A lysine on a surface loop, just after a proline and a valine, marked the binding site on this target, a response regulatory domain-containing protein from the Cyanobacteriota/Melainabacteria group. The binder was an 88-residue minibinder. All structures here were modelled, and every effect on binding came from computation rather than experiment.

Target sequence: MASILIIDDSAVQRVILRKILEKEGHDIIGDSSSGQDAIKLYKETKPDIVILDIVLYDANGIAILDELMNYDKQANVIMCSCTALRNVIAESIQLGAKGFMVKPVKSHLLLKTINKIMETNKSINESKNIS

Starting binder: GIPMTPEERAEFENHADAFAEYWEIDPEIGLLFLKSLGPRIEYLMEVAKEREDLRELIELFEEKLEEDPENFERAFLEAYAEVKRRRQ

In silico complex, binder last:
């Protein structure tokens, strides 16, 4: 189970993501059409994962990713895009994104990515507790 | 048949992969995805009819649309219900 913040200006996309994720027992603790709200919502909700659209009506999703990673180096951001341009994927990874999904999102791939992130978080927390 | 470039066919085969998951998860998100394609829904339906995992649903959907062309949503949901009934 993960707490998830969705930032995507498509209402259809937000409903699709919500239904996929809630059916699997994840908690959508915030969603917004506005990239300008992303940092505020991140601070308020403290999600395990952010699903972030690259193209937003009010912002560049890559710039939002950079801002989130500067705020919290441990932020887990999955980028979501209509295109899979290699340079965009590479830039997202260099900035610290934990995943990249191309629309239309395949539910099994999204869920697999989330599970991998949550397993990594569990391992990190267990390492810190050992000492 | 609807003529498609190789690029369009590849795009709509990819869309069909997502649709095949969506309608099984929740028919509402299958329907929302179809609506989001607008006029290009015909390309998805053409590709989906060729697929064993989707053909029954799409053929029933087309039958329901022919019976009631103004009720796209109802036609889809009735086709969904019939497929689920047949699989019980």
């Amino acid at each position: 189970m993960a707490s998830i913040l969705i930032i995507d200006d498509s209402a259809v996309q937000r409903v699709i993501l919500r239904k996929i994720l809630e059916k699997e027992g994840h908690d959508i603790i915030g969603d917004s059409s506005s990239g300008q709200d992303a940092i505020k919502l991140y601070k308020e909700t403290k999600p395990d994962i952010v699903i972030l659209d690259i193209v937003l009506y009010d912002a560049n999703g890559i710039a939002i990713l950079d801002e989130l990673m500067n705020y919290d180096k441990q932020a887990n951001v999955i980028m979501c895009s209509c295109t899979a341009l290699r340079n965009v994927i590479a830039e997202s990874i260099q900035l610290g994104a934990k995943g990249f999904m191309v629309k239309p999102v395949k539910s099994h791939l999204l869920l697999k990515t989330i599970n991998k992130i949550m397993e990594t978080n569990k391992s990190i927390n267990e390492s810190k507790n050992i000492s | 048949g609807i003529p498609m470039t190789p690029e369009e066919r590849a795009e709509f085969e990819n869309h069909a992969d997502a649709f095949a998951e969506y309608w099984e998860i929740d028919p509402e998100i299958g329907l929302l995805f179809l609506k989001s394609l607008g006029p290009r829904i015909e390309y998805l339906m053409e590709v989906a009819k060729e697929r064993e995992d989707l053909r029954e649903l799409i053929e029933l959907f087309e039958e329901k649309l022919e019976e009631d062309p103004e009720n796209f949503e109802r036609a889809f949901l009735e086709a969904y219900a019939e497929v689920k009934r047949r699989r019980q």

At the start, the binder's first helix lay along the target's Pro104 to His108 stretch, with binder residues Asn14, Asp17, Ala18 and Glu21 gathered around that lysine, Lys106. The second helix covered the target's Val15 and Ile16, while the binder's Asp26 and Glu28 formed salt bridges with target Lys19. Each round mutated the parent, meaning the best design so far.

Round 1 gave the binder His15Phe and Phe33Tyr, and was predicted to underperform the parent by a wide margin. Both original rings, one from each of the first two helices, had rested on the target's Pro104, and the variant had no reliable docked position. Losing histidine's polar nitrogens or pushing a hydroxyl into a nonpolar contact could have been responsible, but the two were not separated.

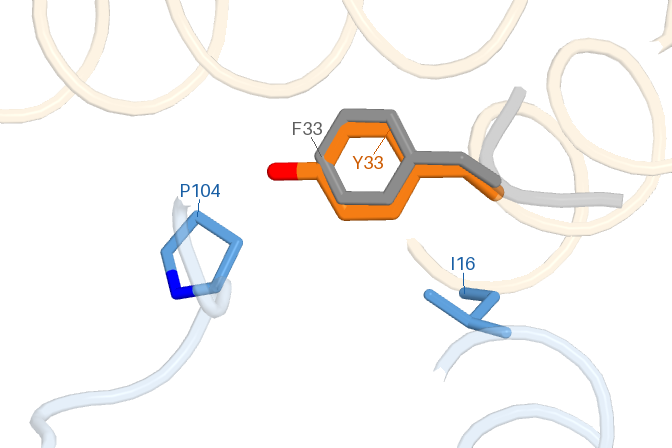
Phe33Tyr beside target Ile16 and Pro104, with the old side chain gray, the new one orange and target residues blue. The close-ups each come from a single predicted structure, whose polar contacts are dashed; some don't hold up in repeat predictions, and the text doesn't count them.

With Ser36Trp in round 2, recognition of the target was expected to deteriorate sharply. This serine in the second helix only grazed the target's Val12, yet the tryptophan variant could not be placed with confidence. So light a contact did not explain the loss, which may have reflected a local need for serine's small polar side chain.

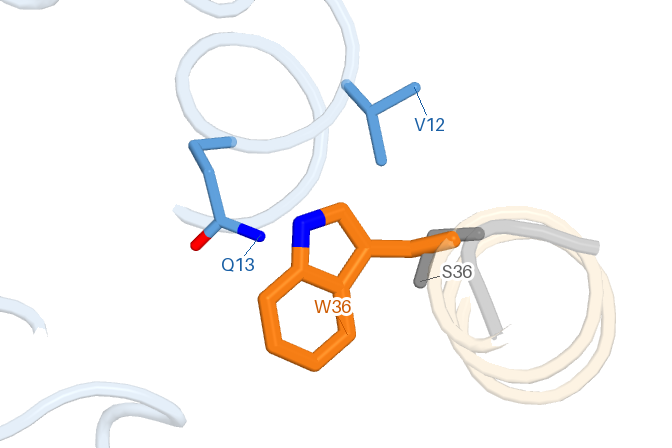
Ser36Trp with target Val12 and Gln13.

Round 3, Glu21Trp, strongly destabilized the modelled complex. The glutamate had lain against the target's Lys106, Ser107 and His108, hydrogen bonding to the last two and to the Ser107 backbone. An indole cannot stand in for a carboxylate as a hydrogen-bond acceptor, which probably explains why no dependable binding mode remained.

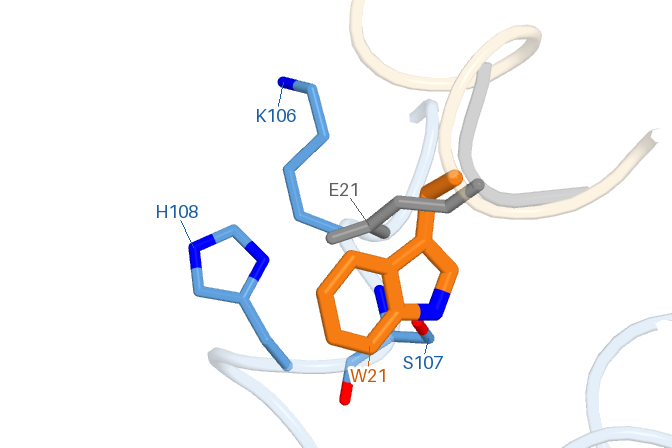
Glu21Trp laid onto the parent's pose, with target Lys106, Ser107 and His108.

In round 4, the Leu32Gln and Phe33Leu variant's predicted affinity sank far below the parent's. These neighbours in the second helix had covered the target's Val15 and Pro104, respectively. One mutation put a polar amide against a hydrophobic surface and the other removed an aromatic ring, so either might have left the docking as uncertain as it became.

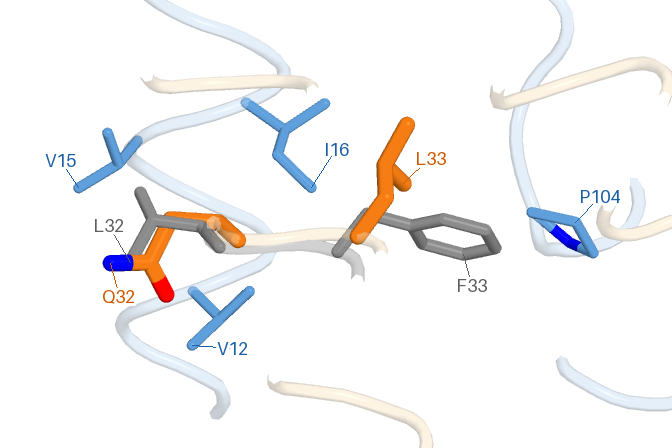
Leu32Gln and Phe33Leu laid onto the parent's pose, with target Val12, Val15, Ile16 and Pro104.

Round 5's Ile25His variant was severely impaired in computed binding. At the end of the first helix, the isoleucine had only brushed the target's Ile20, Lys23 and Ser107, but histidine left no convincing complex. A polar ring may have been a poor neighbour for Ile20 and the aliphatic stem of Lys23.

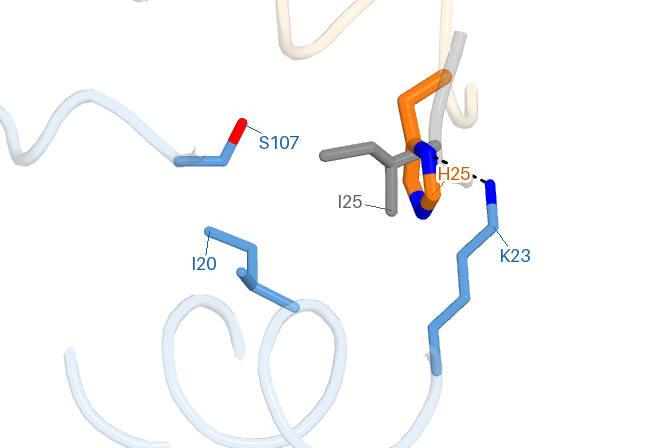
Ile25His with target Ile20, Lys23 and Ser107.

Round 6 carried Ile25Glu and Pro27Glu, and was predicted to fall well short of the parent. Glutamate at position 25 might have paired with the target's Lys23, but no trustworthy arrangement emerged. This fitted a preference for a nonpolar residue there. However, Pro27, which made no lasting target contact, may have been shaping the start of the second helix, so the cause stayed ambiguous.

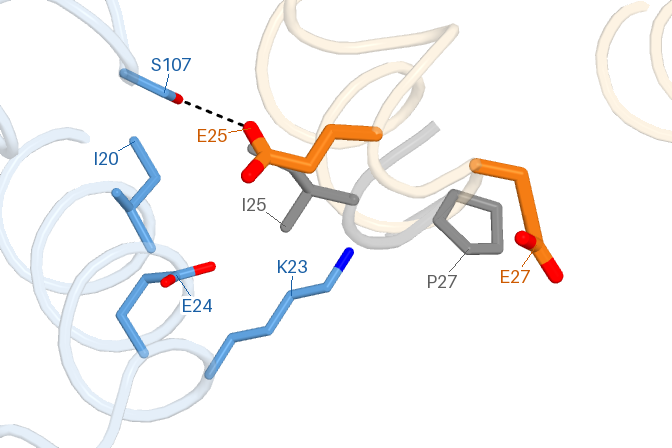
Ile25Glu and Pro27Glu with target Ile20, Lys23, Glu24 and Ser107.

Once Glu42Pro was made in round 7, recognition was expected to improve. Neither residue kept up any contact with the target from this position in the third helix, so the interface offered no direct explanation. Proline restricts the backbone and may have steadied the binder's shape. The variant became the parent.

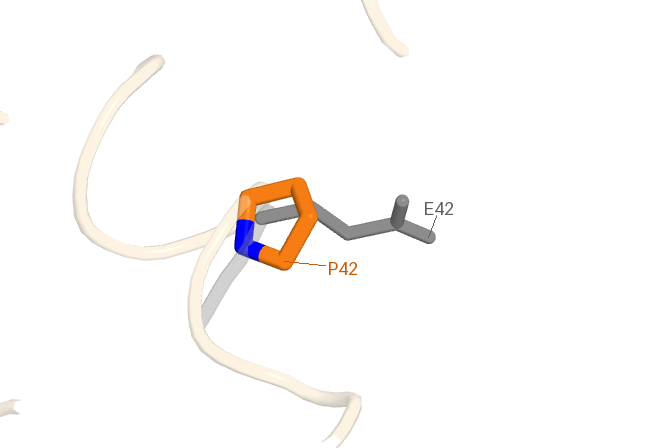
Glu42Pro, with no target residue close enough to draw.

Round 8, Asp17Asn with Glu21Leu, greatly destabilized the predicted complex. Both acids had lain against the target's Lys106, and the variant found no secure position. The pair removed negative charge near the lysine, and leucine could not reproduce Glu21's hydrogen bonds to target Ser107 and His108. How much each mutation cost was unresolved.

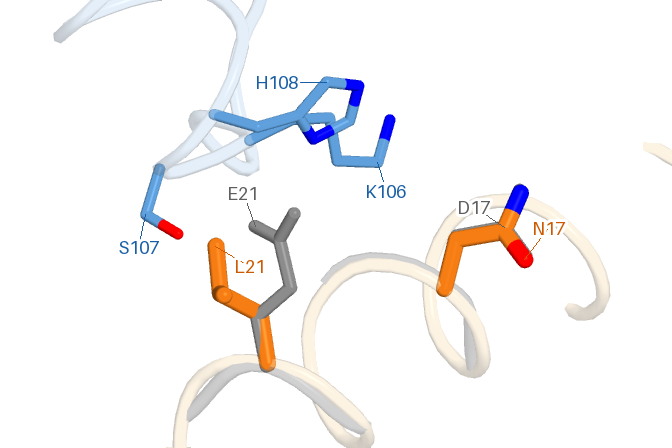
Asp17Asn and Glu21Leu laid onto the parent's pose, with target Lys106, Ser107 and His108.

In round 9, the Tyr43Leu variant's modelled affinity dropped below the parent's. Position 43, in the third helix, had no persistent target contact before or after. Any cost was presumably indirect, perhaps from losing the ring's packing within the binder.

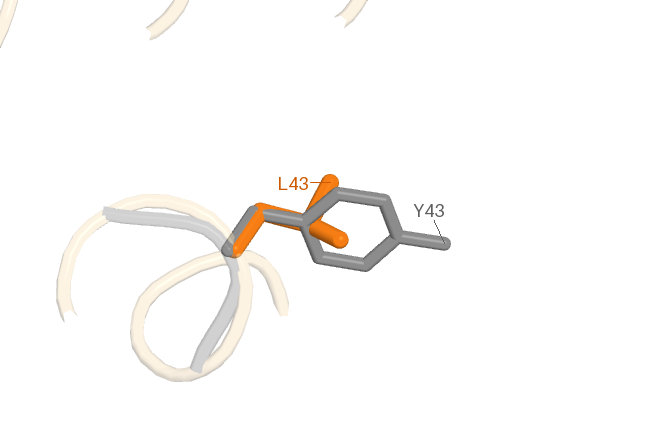
Tyr43Leu, with no target residue near enough to show.

As for computed binding, round 10's Ile29Glu variant was badly impaired. From the second helix, the isoleucine had packed against the target's Ile16 and Lys19, and with glutamate the docking became unreliable. An acid might have seemed suited to the lysine, but it probably could not repay the cost of burying a charge against Ile16.

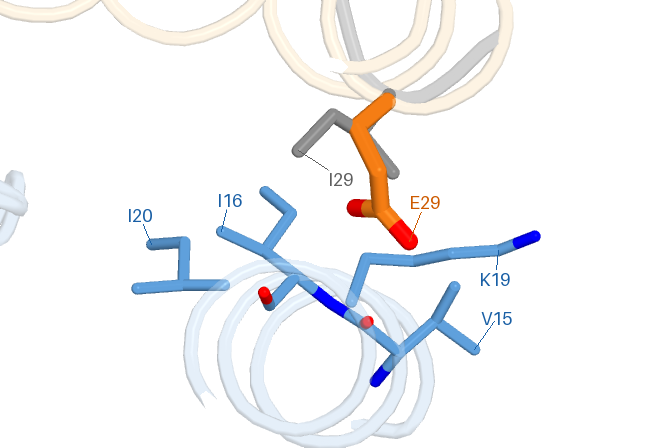
Ile29Glu laid onto the parent's pose, with target Val15, Ile16, Lys19 and Ile20.

Round 11 carried Glu21Ile and was predicted to bind far less well than the parent. Again the hydrogen bonds to the target's Ser107 and His108 were forfeited, and no credible complex formed. Tryptophan and isoleucine had now each fared poorly alone, as had leucine in a pair, suggesting that the missing carboxylate mattered more than the replacement's size.

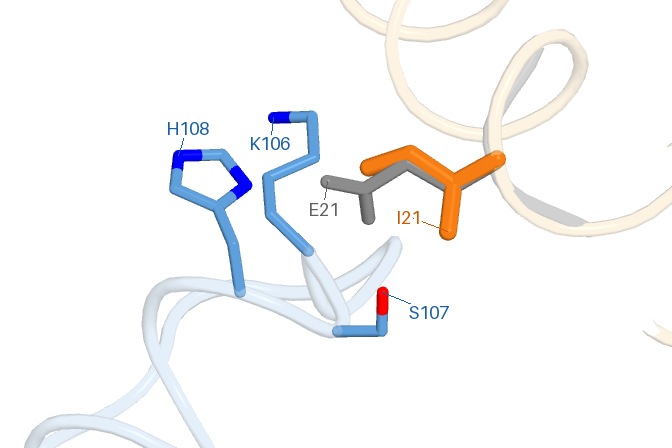
Glu21Ile laid onto the parent's pose, with target Lys106, Ser107 and His108.

With Leu31Val in round 12, recognition was expected to deteriorate. Neither side chain engaged the target steadily from this spot in the second helix, so contacts did not account for the decline. The shorter, beta-branched valine may have altered how that helix sat in this particular parent. Leucine was retained.

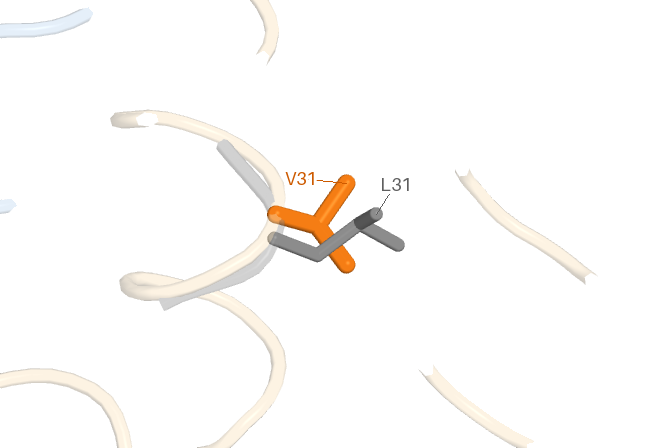
Leu31Val, with no target residue close enough to draw.

Round 13, Phe33Leu alone, markedly destabilized the modelled complex. In this parent the phenylalanine spanned the target's Ile16 and Pro104, linking the helical and loop parts of the site. Leucine gave no well-defined binding mode, so this half of round 4's pair was damaging by itself. Hydrophobicity was apparently not enough without the shape and reach of the phenyl ring.

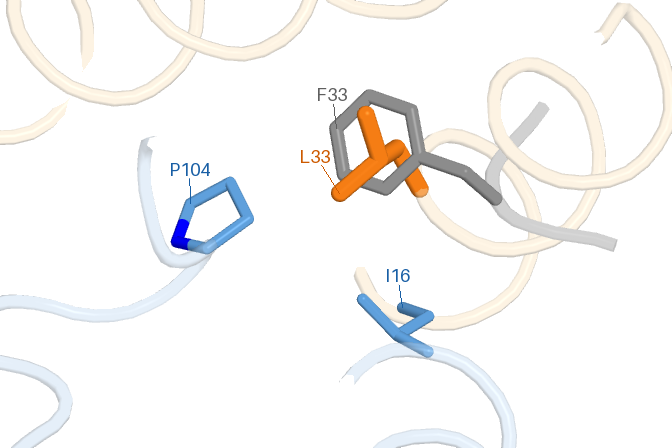
Phe33Leu with target Ile16 and Pro104.

In round 14, the Asp17Tyr variant's predicted affinity fell far beneath the parent's. The aspartate had packed against the target's Lys106, and the tyrosine variant could not be docked convincingly. Although no salt bridge had been seen there, a small acid probably suited the positive charge nearby.

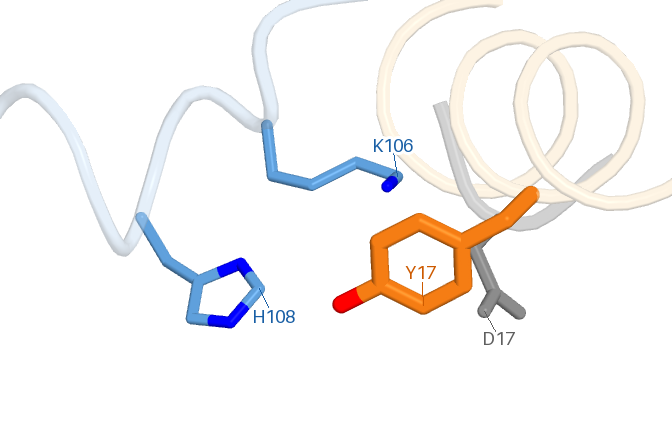
Asp17Tyr laid onto the parent's pose, with target Lys106 and His108.

Round 15's variant, Leu31Val with Ile41Ala, was improved in computed binding. Neither position, in the second and third helices respectively, held a steady target contact before or after, but the binder's Ile25 now packed against target Ile20. Since Leu31Val alone had been unfavourable, the gain came either from Ile41Ala, never tried alone, or from the combination. The smaller side chains may have let the helices settle differently. Both mutations joined Glu42Pro in the new parent.

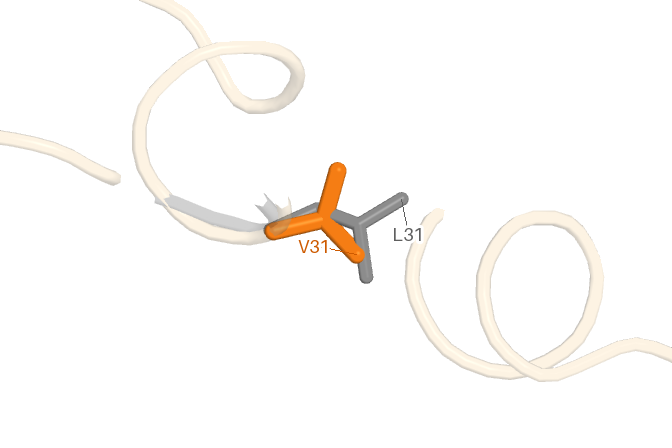
Leu31Val, with no target residue near enough to show.

Round 16 carried Asp17Gln and Tyr22Glu, and was predicted to underperform the parent heavily. The tyrosine, in the first helix, had covered the target's Ile16 and Ile20 while hydrogen bonding to the Val105 backbone. Glutamate offered neither a ring nor a hydroxyl, and glutamine removed the charge beside target Lys106. Either could have explained why the variant's placement was in doubt.

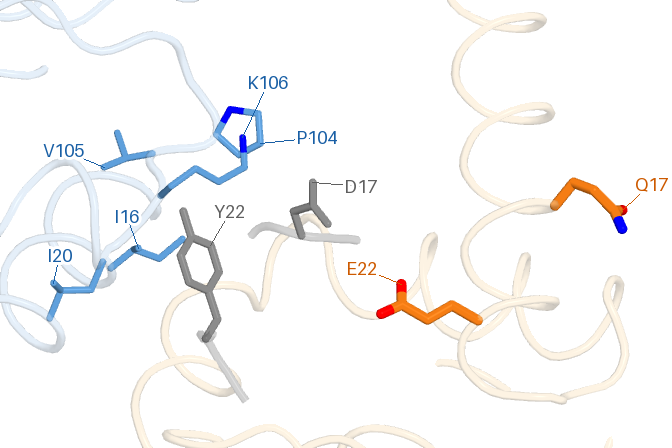
Asp17Gln and Tyr22Glu laid onto the parent's pose, with target Ile16, Ile20, Pro104, Val105 and Lys106.

With Ser36Ala in round 17, recognition was expected to deteriorate steeply. The serine still made only glancing contact with the target's Val12, yet alanine, like tryptophan, left no reliable complex. Bulk could not explain both results. The shared loss of the hydroxyl was a more plausible cause, though the target contacts showed no role for it.

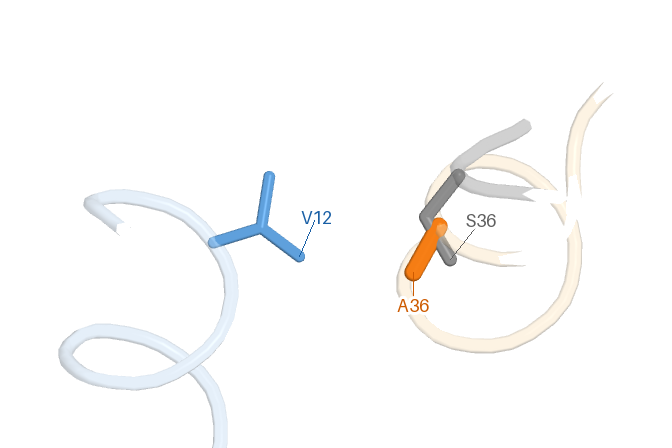
Ser36Ala with target Val12.

The best design overall came from round 15 and carried Leu31Val, Ile41Ala and Glu42Pro. It was predicted to bind far better than the starting binder, with a confidently modelled interface.

Final binder: GIPMTPEERAEFENHADAFAEYWEIDPEIGVLFLKSLGPRAPYLMEVAKEREDLRELIELFEEKLEEDPENFERAFLEAYAEVKRRRQ

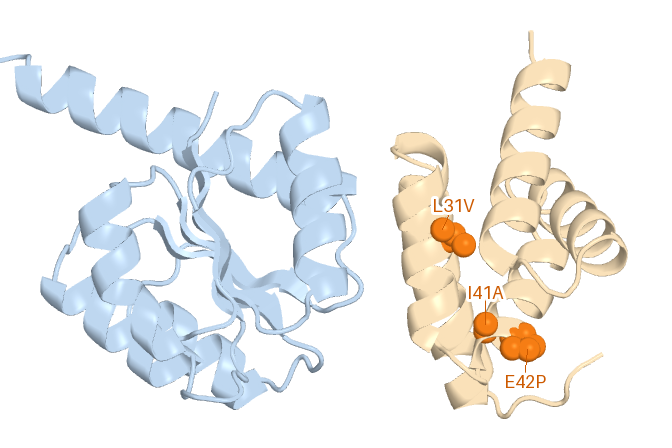
The final complex, with the target pale blue, the binder pale orange and the side chains that differ from the start as orange spheres.

For this target, the predictions favoured a polar grip on the Lys106 to His108 stretch beside a well-covered hydrophobic patch. The grip relied on the binder's Glu21, which finally hydrogen bonded to the side chains and backbones of both Ser107 and His108, with Asp17 alongside Lys106. The patch suited Phe33 across target Ile16 and Pro104, and nonpolar Ile25 and Ile29 against Ile20 and Ile16. The binder's Tyr22, Leu32 and His15 also covered the site but were changed only in pairs, so their individual importance was less certain. Its Asn14 hydrogen bond to Lys106, Ala18 packing and Asp26 salt bridge to Lys19 persisted untested, whereas the Glu28 salt bridge was absent from the final model.

The predictions argued against replacing the acids at binder positions 17 and 21, putting polar groups at 25 or 29, shrinking Phe33 or giving up Ser36. Every round that altered a target-touching residue lowered predicted binding. The computed gains came from positions outside the interface, although such positions could also do harm, as Tyr43Leu showed.